# Antibody Fv mutations against a WYL domain-containing protein

The binder covers a surface of strands and loops on a WYL domain-containing protein from the Parcubacteria group. The light chain lies over a hydrophobic patch with polar edges, while the heavy chain meets a turn carrying both a positive and a negative charge. All structures and outcomes here are model predictions, and experiments might show something different.

Target sequence: MPKTEHKIIEVLVAFMRNKVMPLSFSLNNKKYAVNKVNMTYATRIGRDKWYYFAVSSGDDNYKLGFDTENSLWFLEESYFNI

Starting Fv: VH: EVQLQESGPSLVKPSQTLSLTCSVTGDSVAEDHWSWIRKFPGNKLEYMGYIEDDGDTYYHPSLKSRISITRDTSKNQYYLQLNSVTTEDTATYYCARYKLDYWGQGTSVTVSS VL: DIVLTQSPATLSVTPGDSVSLSCRASQSIDLFLHWYQQKSHESPRLLIKYAKLSQSGIPSRFSGSGSGTDFTLSINSVETEDFGMYFCQQTYRLPYTFGGGTKLEIK

A model of the two together, with the target as the first chain:
């Protein structure tokens, strides 16, 4: 069952030619390595462009959001017990 | 430049419906979220609710039975309707872009017999 | 609802003084705290978003700090145009709420 998180996080990100890859994120002073990026998509909220990343870390899945206007990363959702 | 302007009556009788219009220029109402905020006498601010770019709404729980926020994207306007007003609804009403980075000038509304 | 308590209610200063305004949340709101200025007969103006990010066009003398429950707006060397009301607002959880404000006035 998804859990809504709504938290600002720190993300280590690799930028490649036309690809943005979150490598790890920190939440509550704990580091989570990103094992796999399962899906990436972009949307707009008005003039603000957002990128979303569905990622796996260990046995759990997470939805990360990136606000390009403020250069802030968010943990949006956590998916446990899959 | 984004500009918002409120319009509507400055005096409303108790039990009537308060209706306000926000006219937006420099941005598209269809492409962002838009808010209504009010400021009571004594400088207390209340976030009343918002309408999303897809037309869905959020309302403050204390207002949910009485409030409606709608829009007309062809006129680039959005609206506040507050039913069954009392003197406790006397306030300055602001429209604002969802991020609260652009506000209207505010319109003073008095609810009185 | 999340309550934001601002202190002091009134702060009297001379231009050139440096000041700090406090906002305290009733529960952790992470960094989802924003600061607004409202001068007499004007609409609120966004100063600081997400606790510490300056809105475009805001003078550098305004800065924000804090996280969790305790937040501070700092004004380094207050100018005459800075007098007015200051409000904090949280967007961590609906309903979004504002603090009661701090009045910054000339001594």
């Amino acid at each position: 069952m998804p859990k809504t998180e709504h938290k600002i996080i720190e993300v280590l990100v690799a930028f490649m030619r036309n690809k943005v890859m979150p490598l790890s994120f920190s939440l509550n002073n704990k580091k989570y390595a990103v094992n796999k990026v399962n899906m990436t998509y972009a949307t707009r909220i008005g003039r603000d462009k957002w990128y979303y990343f569905a990622v796996s870390s260990g046995d759990d899945n997470y939805k990360l959001g990136f606000d390009t206007e403020n250069s802030l990363w968010f943990l949006e959702e956590s998916y446990f017990n899959i | 430049e984004v500009q918002l302007q409120e319009s509507g009556p400055s005096l409303v009788k108790p039990s009537q419906t308060l209706s306000l219009t926000c006219s937006v220029t420099g941005d598209s109402v269809a492409e962002d979220h838009w808010s209504w905020i009010r400021k009571f006498p004594g400088n207390k601010l209340e976030y009343m609710g918002y309408i999303e770019d897809d037309g869905d709404t959020y309302y403050h729980p204390s207002l949910k039975s009485r409030i409606s926020i709608t829009r007309d994207t062809s006129k680039n306007q959005y609206y506040l309707q507050l039913n069954s007003v009392t003197t406790e609804d006397t306030a300055t009403y602001y429209c604002a872009r969802y991020k609260l980075d652009y506000w209207g000038q505010g319109t003073s509304v008095t609810v009185s017999s | 609802d999340i309550v934001l308590t601002q202190s002091p209610a009134t702060l009297s200063v001379t231009p050139g003084d440096s000041v700090s305004l406090s906002c305290r949340a009733s529960q952790s709101i992470d960094l989802f705290l924003h600061w607004y200025q409202q001068k007499s007969h004007e609409s609120p103006r966004l100063l600081i978003k997400y606790a510490k990010l300056s809105q475009s066009g805001i003078p550098s003398r305004f800065s924000g700090s804090g996280s969790g429950t305790d937040f501070t707006l700092s004004i380094n060397s207050v100018e005459t145009e800075d007098f007015g009301m200051y409000f904090c607002q949280q967007t961590y959880r609906l309903p979004y709420t504002f603090g009661g404000g701090t009045k910054l006035e000339i001594k």

Heavy- and light-chain residues carry the prefixes H: and L:, numbered sequentially along each chain. Unprefixed residues, such as H6 and L72, belong to the target.

At the start, L:L31, L:F32, L:Y50 and L:L53 cover the patch formed by I8, L72 and F74. Around it, L:D30, L:K49 and L:Y92 make hydrogen bonds to I8, N70 and H6, respectively. On the heavy side, H:D27 forms a salt bridge with R47 and H:K99 forms one with D48, while H:R97 holds a like charge close to R47.

Trial 1. The pair H:D27L and H:D53G is predicted to be harmful. The model can no longer place the Fv reliably. Leucine cannot keep the salt bridge from H:D27 in CDR-H1 to R47, whereas H:D53 in CDR-H2 has no stable target contact to lose. The missing bridge is the likelier cause, though the mutations are not separated.

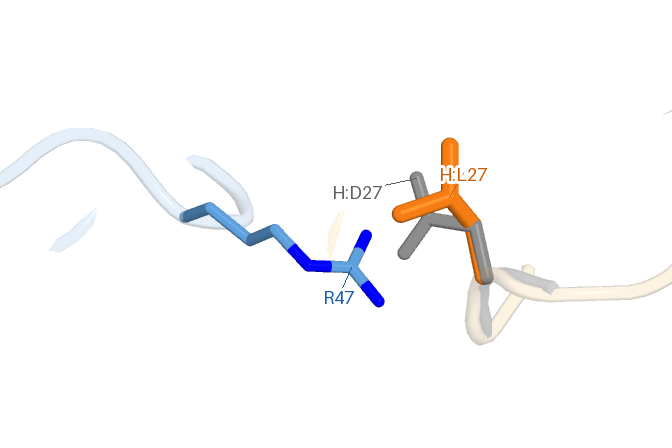
H:D27L overlaid on the incumbent's pose near R47, with the old side chain gray, the new one orange and the target residue blue. The close-ups each come from a single predicted structure, whose polar contacts are dashed; only those that persist from model to model count as bonds in the text.

Trial 2. With L:L31I and L:F32Y, the modelled interface deteriorates sharply. In the incumbent, both CDR-L1 residues rest on I8, and L:F32 also meets H6 and F74. The variant has no dependable binding geometry. Isoleucine's branch near the backbone or tyrosine's added hydroxyl could disturb this fit, and the trial cannot tell which.

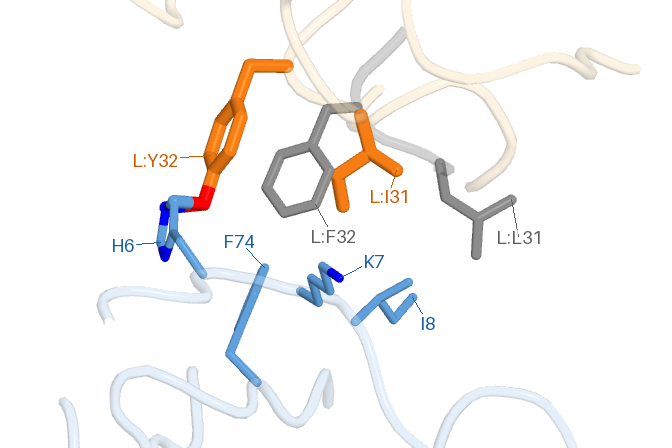
L:L31I and L:F32Y beside target H6, K7, I8 and F74.

Trial 3. Combining H:H33Y with L:F32S is predicted to be harmless, but brings no gain and is not kept. In CDR-H1, tyrosine adds G46 to the histidine's contact with I45. Serine gives up the ring's packing against H6, I8 and F74, and packing of H:D27 on R47 and L:K49 on N70 also disappears. Gains and losses may offset each other.

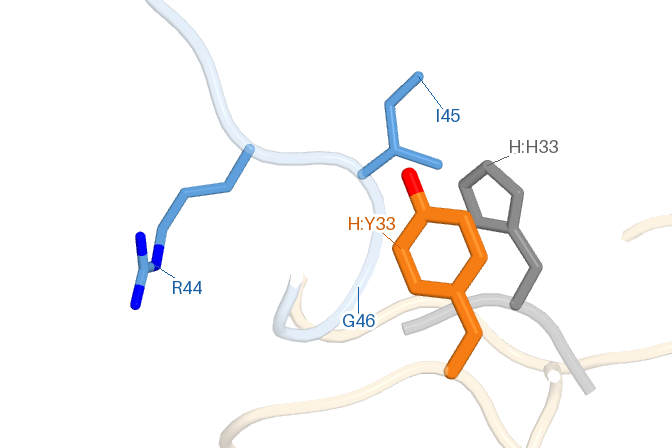
H:H33Y with target R44, I45 and G46.

Trial 4. H:E31D leaves the modelled interaction about as strong as before. The CDR-H1 glutamate only grazes G46, while the shorter aspartate forms a salt bridge with R47. Another acid may add little because R47 already pairs with H:D27. The starting design remains the incumbent.

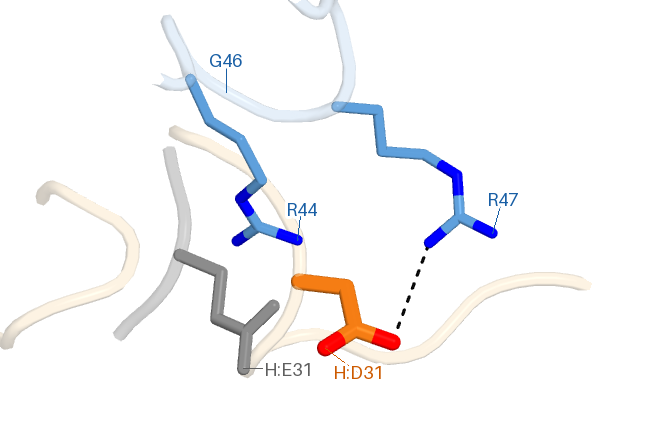
H:E31D near target R44, G46 and R47.

Trial 5. L:L31Q is superior by the score and is carried forward. Glutamine lies against I8 as leucine does, while H:D27 stops packing against R47. These contacts do not explain the gain, although a side chain with a polar tip may suit the edge of a hydrophobic patch.

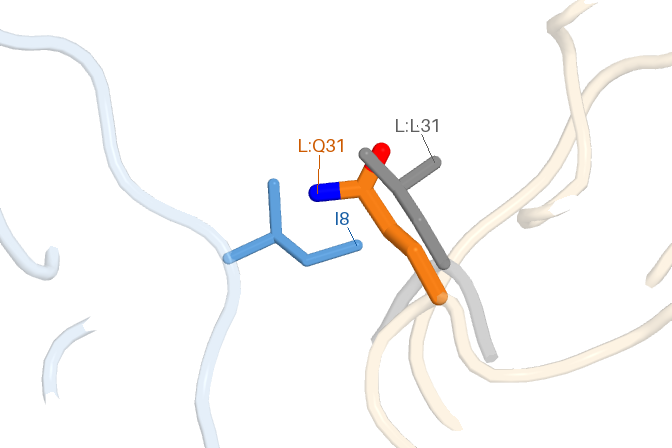
L:L31Q next to target I8.

Trial 6. After L:Y92V, the modelled interaction gets much weaker. The incumbent's CDR-L3 tyrosine leans on H6 and hydrogen-bonds to it through the binder's backbone. With valine, no convincing complex emerges. Valine has the same backbone groups, so the ring may be needed for packing or for holding that backbone in place.

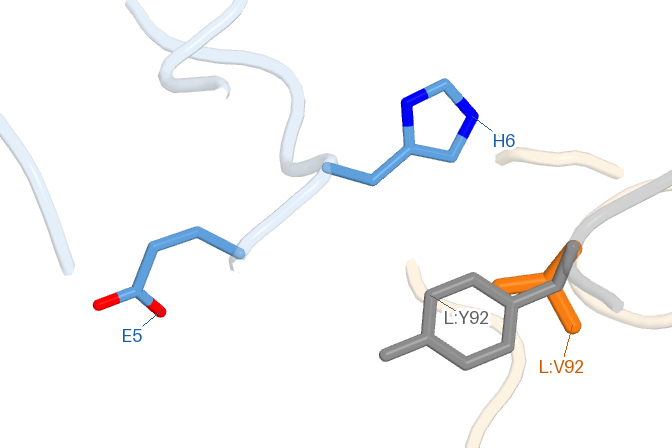
L:Y92V with target E5 and H6.

Trial 7. L:D30V is predicted to be very harmful. The CDR-L1 aspartate sits against K7 and hydrogen-bonds to the backbone of I8. Valine's side chain cannot accept a hydrogen bond, which may be why the Fv's position becomes uncertain.

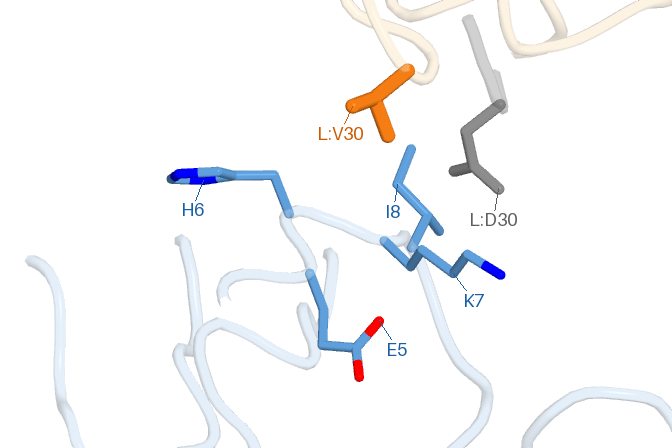
L:D30V alongside target E5, H6, K7 and I8.

Trial 8. L:L53A is far inferior by the score. Leucine at this CDR-L2 position contacts N70 and L72, and the alanine variant does not settle into a clear pose. A methyl group is probably too short to cover this side of the patch.

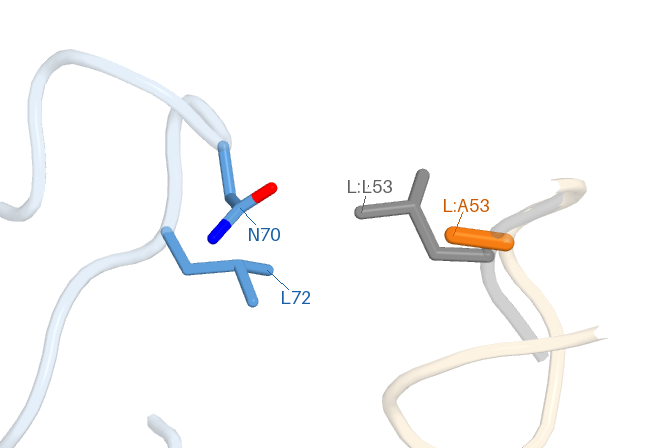
L:L53A beside target N70 and L72.

Trial 9. With H:K99P, the modelled interface deteriorates severely. The CDR-H3 lysine both packs against D48 and pairs with its charge. Proline removes the positive charge and restricts the loop's backbone, and either effect could account for the lack of a reliable docking.

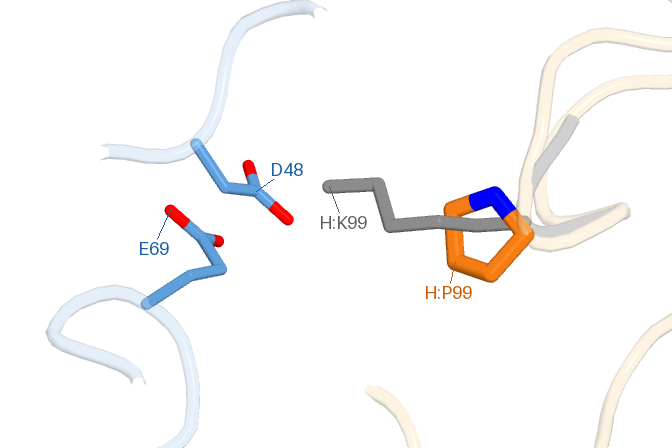
H:K99P overlaid on the incumbent's pose, with target D48 and E69.

Trial 10. H:K99Y makes the modelled interaction much weaker. Tyrosine offers bulk without proline's backbone restriction, yet the placement is again unresolved. Both substitutions remove the salt bridge to D48, which suggests that charge is what this position needs.

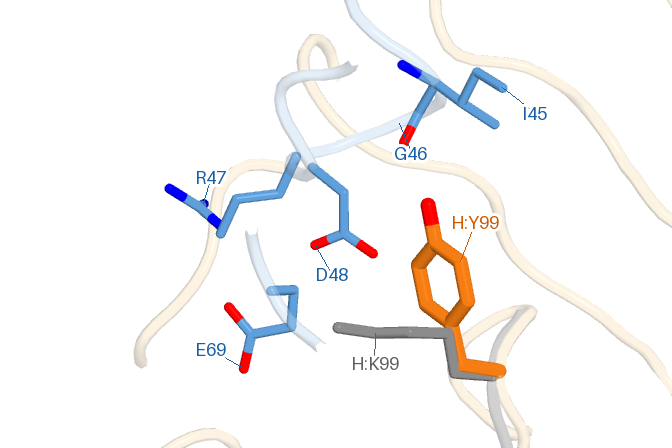
H:K99Y overlaid on the incumbent's pose, with target I45, G46, R47, D48 and E69.

Trial 11. Together, L:F32Y and L:R93K are predicted to be helpful, and both join the incumbent. Tyrosine keeps the ring against H6 and F74, loses I8 and gains a hydrogen bond to H6. Neither arginine nor lysine at L:93 in CDR-L3 holds a lasting target contact. The new bond is a plausible explanation, but neither mutation is isolated. Tyrosine is evidently acceptable here, so the loss in trial 2 may stem from L:L31I or from that particular pairing.

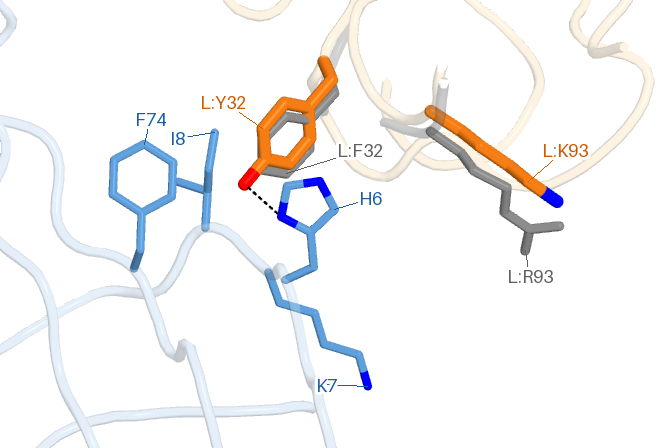
L:F32Y and L:R93K with target H6, K7, I8 and F74.

Trial 12. By the score, H:D32L is far inferior. In the incumbent, this CDR-H1 aspartate lies against G46 and R47 and hydrogen-bonds to the R47 backbone. The leucine variant cannot be positioned with confidence, perhaps because it puts a hydrocarbon where the target's loop presents a polar group.

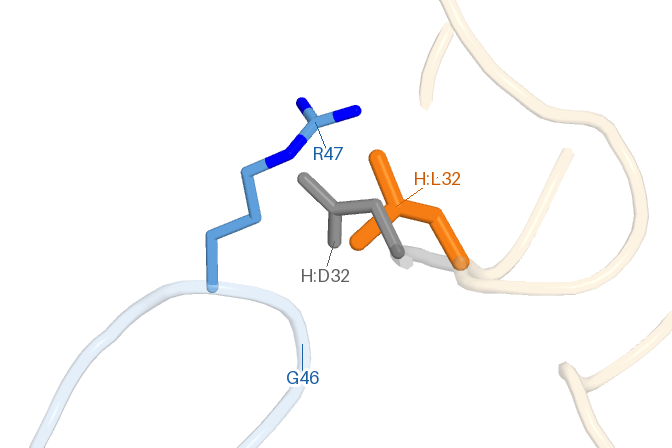
H:D32L at target G46 and R47.

Trial 13. With H:H33N, the modelled interface improves, and the mutation is retained. Histidine rests on G46, whereas the smaller asparagine merely brushes I45 and G46. Meanwhile, neighbouring H:D32 gains a salt bridge with R47. The benefit may therefore be indirect, with asparagine letting the adjacent acid approach its partner more favorably.

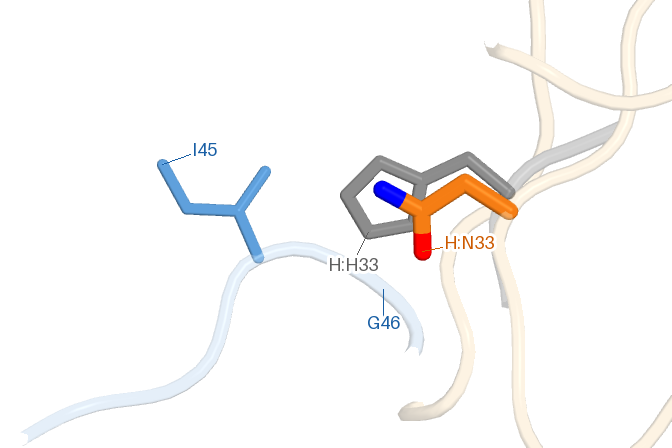
H:H33N near target I45 and G46.

Trial 14. H:N33Q combined with L:D30L is predicted to be strongly harmful. No well-defined complex results. Glutamine lengthens a residue that hardly meets the target, while leucine replaces the aspartate that contacts K7 and bonds to the I8 backbone. Trial 7 makes L:D30L the main suspect, although H:N33Q may contribute.

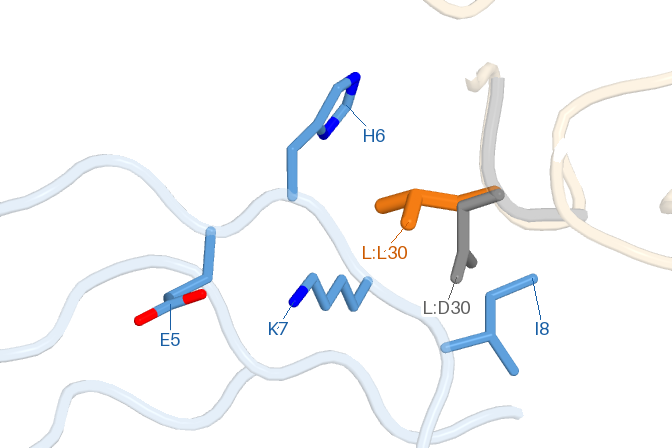
L:D30L overlaid on the incumbent's pose, with target E5, H6, K7 and I8.

Trial 15. Under L:Y32S and L:L53Y, the modelled interaction gets far weaker. Serine loses the hydrogen bond to H6 and the packing on H6 and F74, and the new tyrosine contacts L72 instead of N70. H:N33 gains packing on G46, but L:D30 loses its bond to I8 and L:Y92 no longer rests on H6. Since serine at L:32 is tolerated in trial 3, the damage may reflect the bulkier L:Y53 or the different surrounding residues.

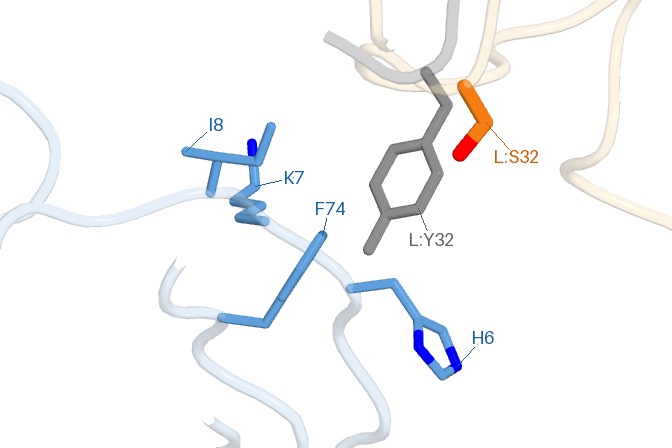
L:Y32S beside target H6, K7, I8 and F74.

Trial 16. L:D30Y causes the modelled interface to deteriorate greatly. A large ring replaces the short acid that meets K7 and the I8 backbone, and the binding mode becomes unclear. Tyrosine can form hydrogen bonds, but its hydroxyl probably sits too far out to reproduce this one.

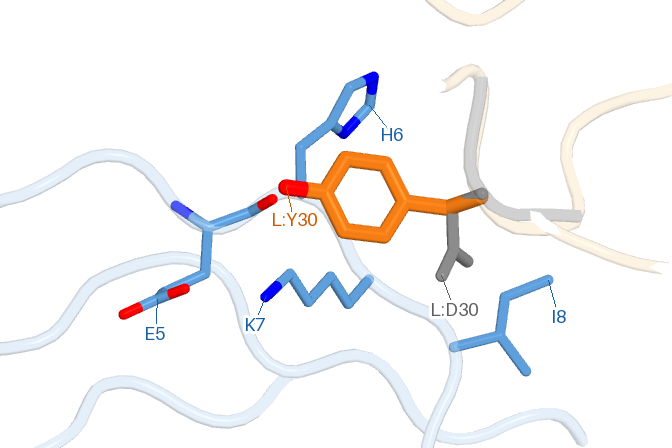
L:D30Y overlaid on the incumbent's pose, near target E5, H6, K7 and I8.

Trial 17. L:K49D is much inferior to the incumbent by the score. Although it is a framework residue, the lysine hydrogen-bonds to N70. Aspartate is shorter, opposite in charge and unable to donate that bond, any of which might explain why the model finds no trustworthy arrangement.

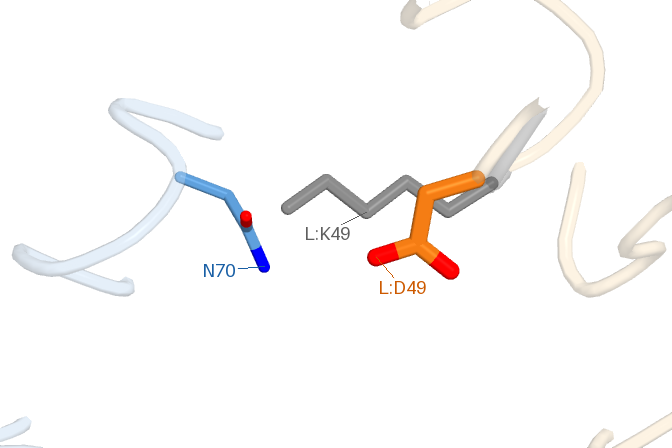
L:K49D overlaid on the incumbent's pose, next to target N70.

Trial 18. The pair H:K99N and L:L53Q is predicted to be highly harmful. Asparagine cannot form the salt bridge to D48, and glutamine puts a polar group where leucine rests on N70. The Fv's placement is left in doubt. Trials 9 and 10 suggest that losing the lysine could be enough, so the effect of L:L53Q remains unknown.

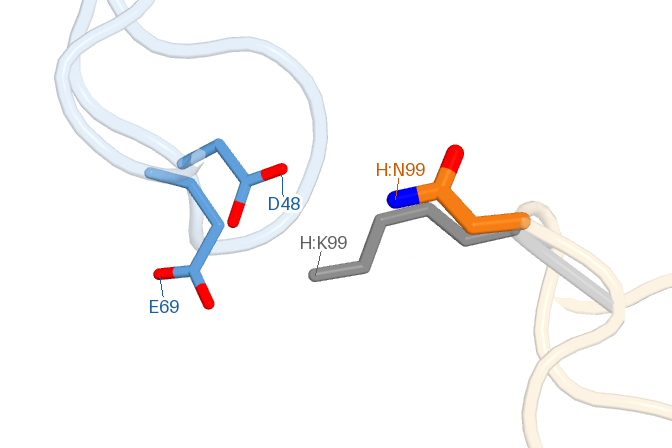
H:K99N overlaid on the incumbent's pose, with target D48 and E69.

The best design overall is the incumbent from trial 13, carrying H:H33N, L:L31Q, L:F32Y and L:R93K. It is far superior to the start by the score, and its interface is predicted with moderate confidence.

Final Fv: VH: EVQLQESGPSLVKPSQTLSLTCSVTGDSVAEDNWSWIRKFPGNKLEYMGYIEDDGDTYYHPSLKSRISITRDTSKNQYYLQLNSVTTEDTATYYCARYKLDYWGQGTSVTVSS VL: DIVLTQSPATLSVTPGDSVSLSCRASQSIDQYLHWYQQKSHESPRLLIKYAKLSQSGIPSRFSGSGSGTDFTLSINSVETEDFGMYFCQQTYKLPYTFGGGTKLEIK

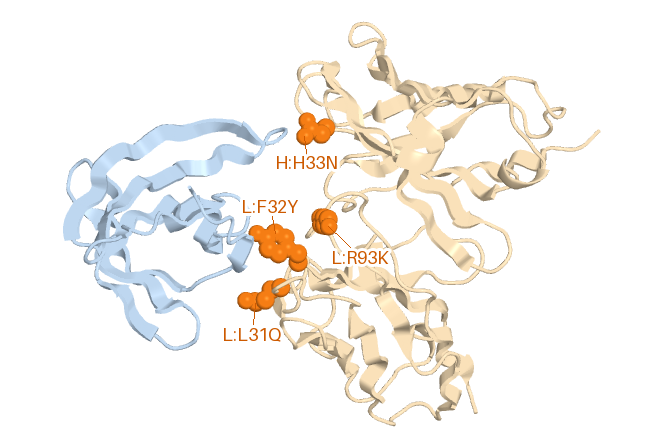
The final complex, with the target pale blue, the binder pale orange and side chains that differ from the start as orange spheres.

At the target's charged turn, the predictions favor complementary charges: lysine at H:99 for D48, and aspartate at H:32 for both the backbone and the side chain of R47. H:D27 and H:E31 also pair with R47 in the final model, and the H:E31 backbone bonds to R44 and R47. Either acid appears acceptable at H:31, while a small polar asparagine is preferred to histidine at H:33.

Over the hydrophobic patch, the predictions favor aromatic packing bordered by hydrogen bonds. L:Y50 covers I8, L72 and F74, though no trial tests it. Tyrosines at L:32 and L:92 engage H6, glutamine at L:31 lies on I8, and leucine suits L:53. At the edges, the preferred residues are a short acceptor, L:D30, for the I8 backbone and a long donor, L:K49, for N70.

The predictions argue against hydrophobic replacements for L:D30 or H:D32, uncharged residues at H:99, charge reversal at L:49, and trimming L:Y92 or L:L53 to small side chains.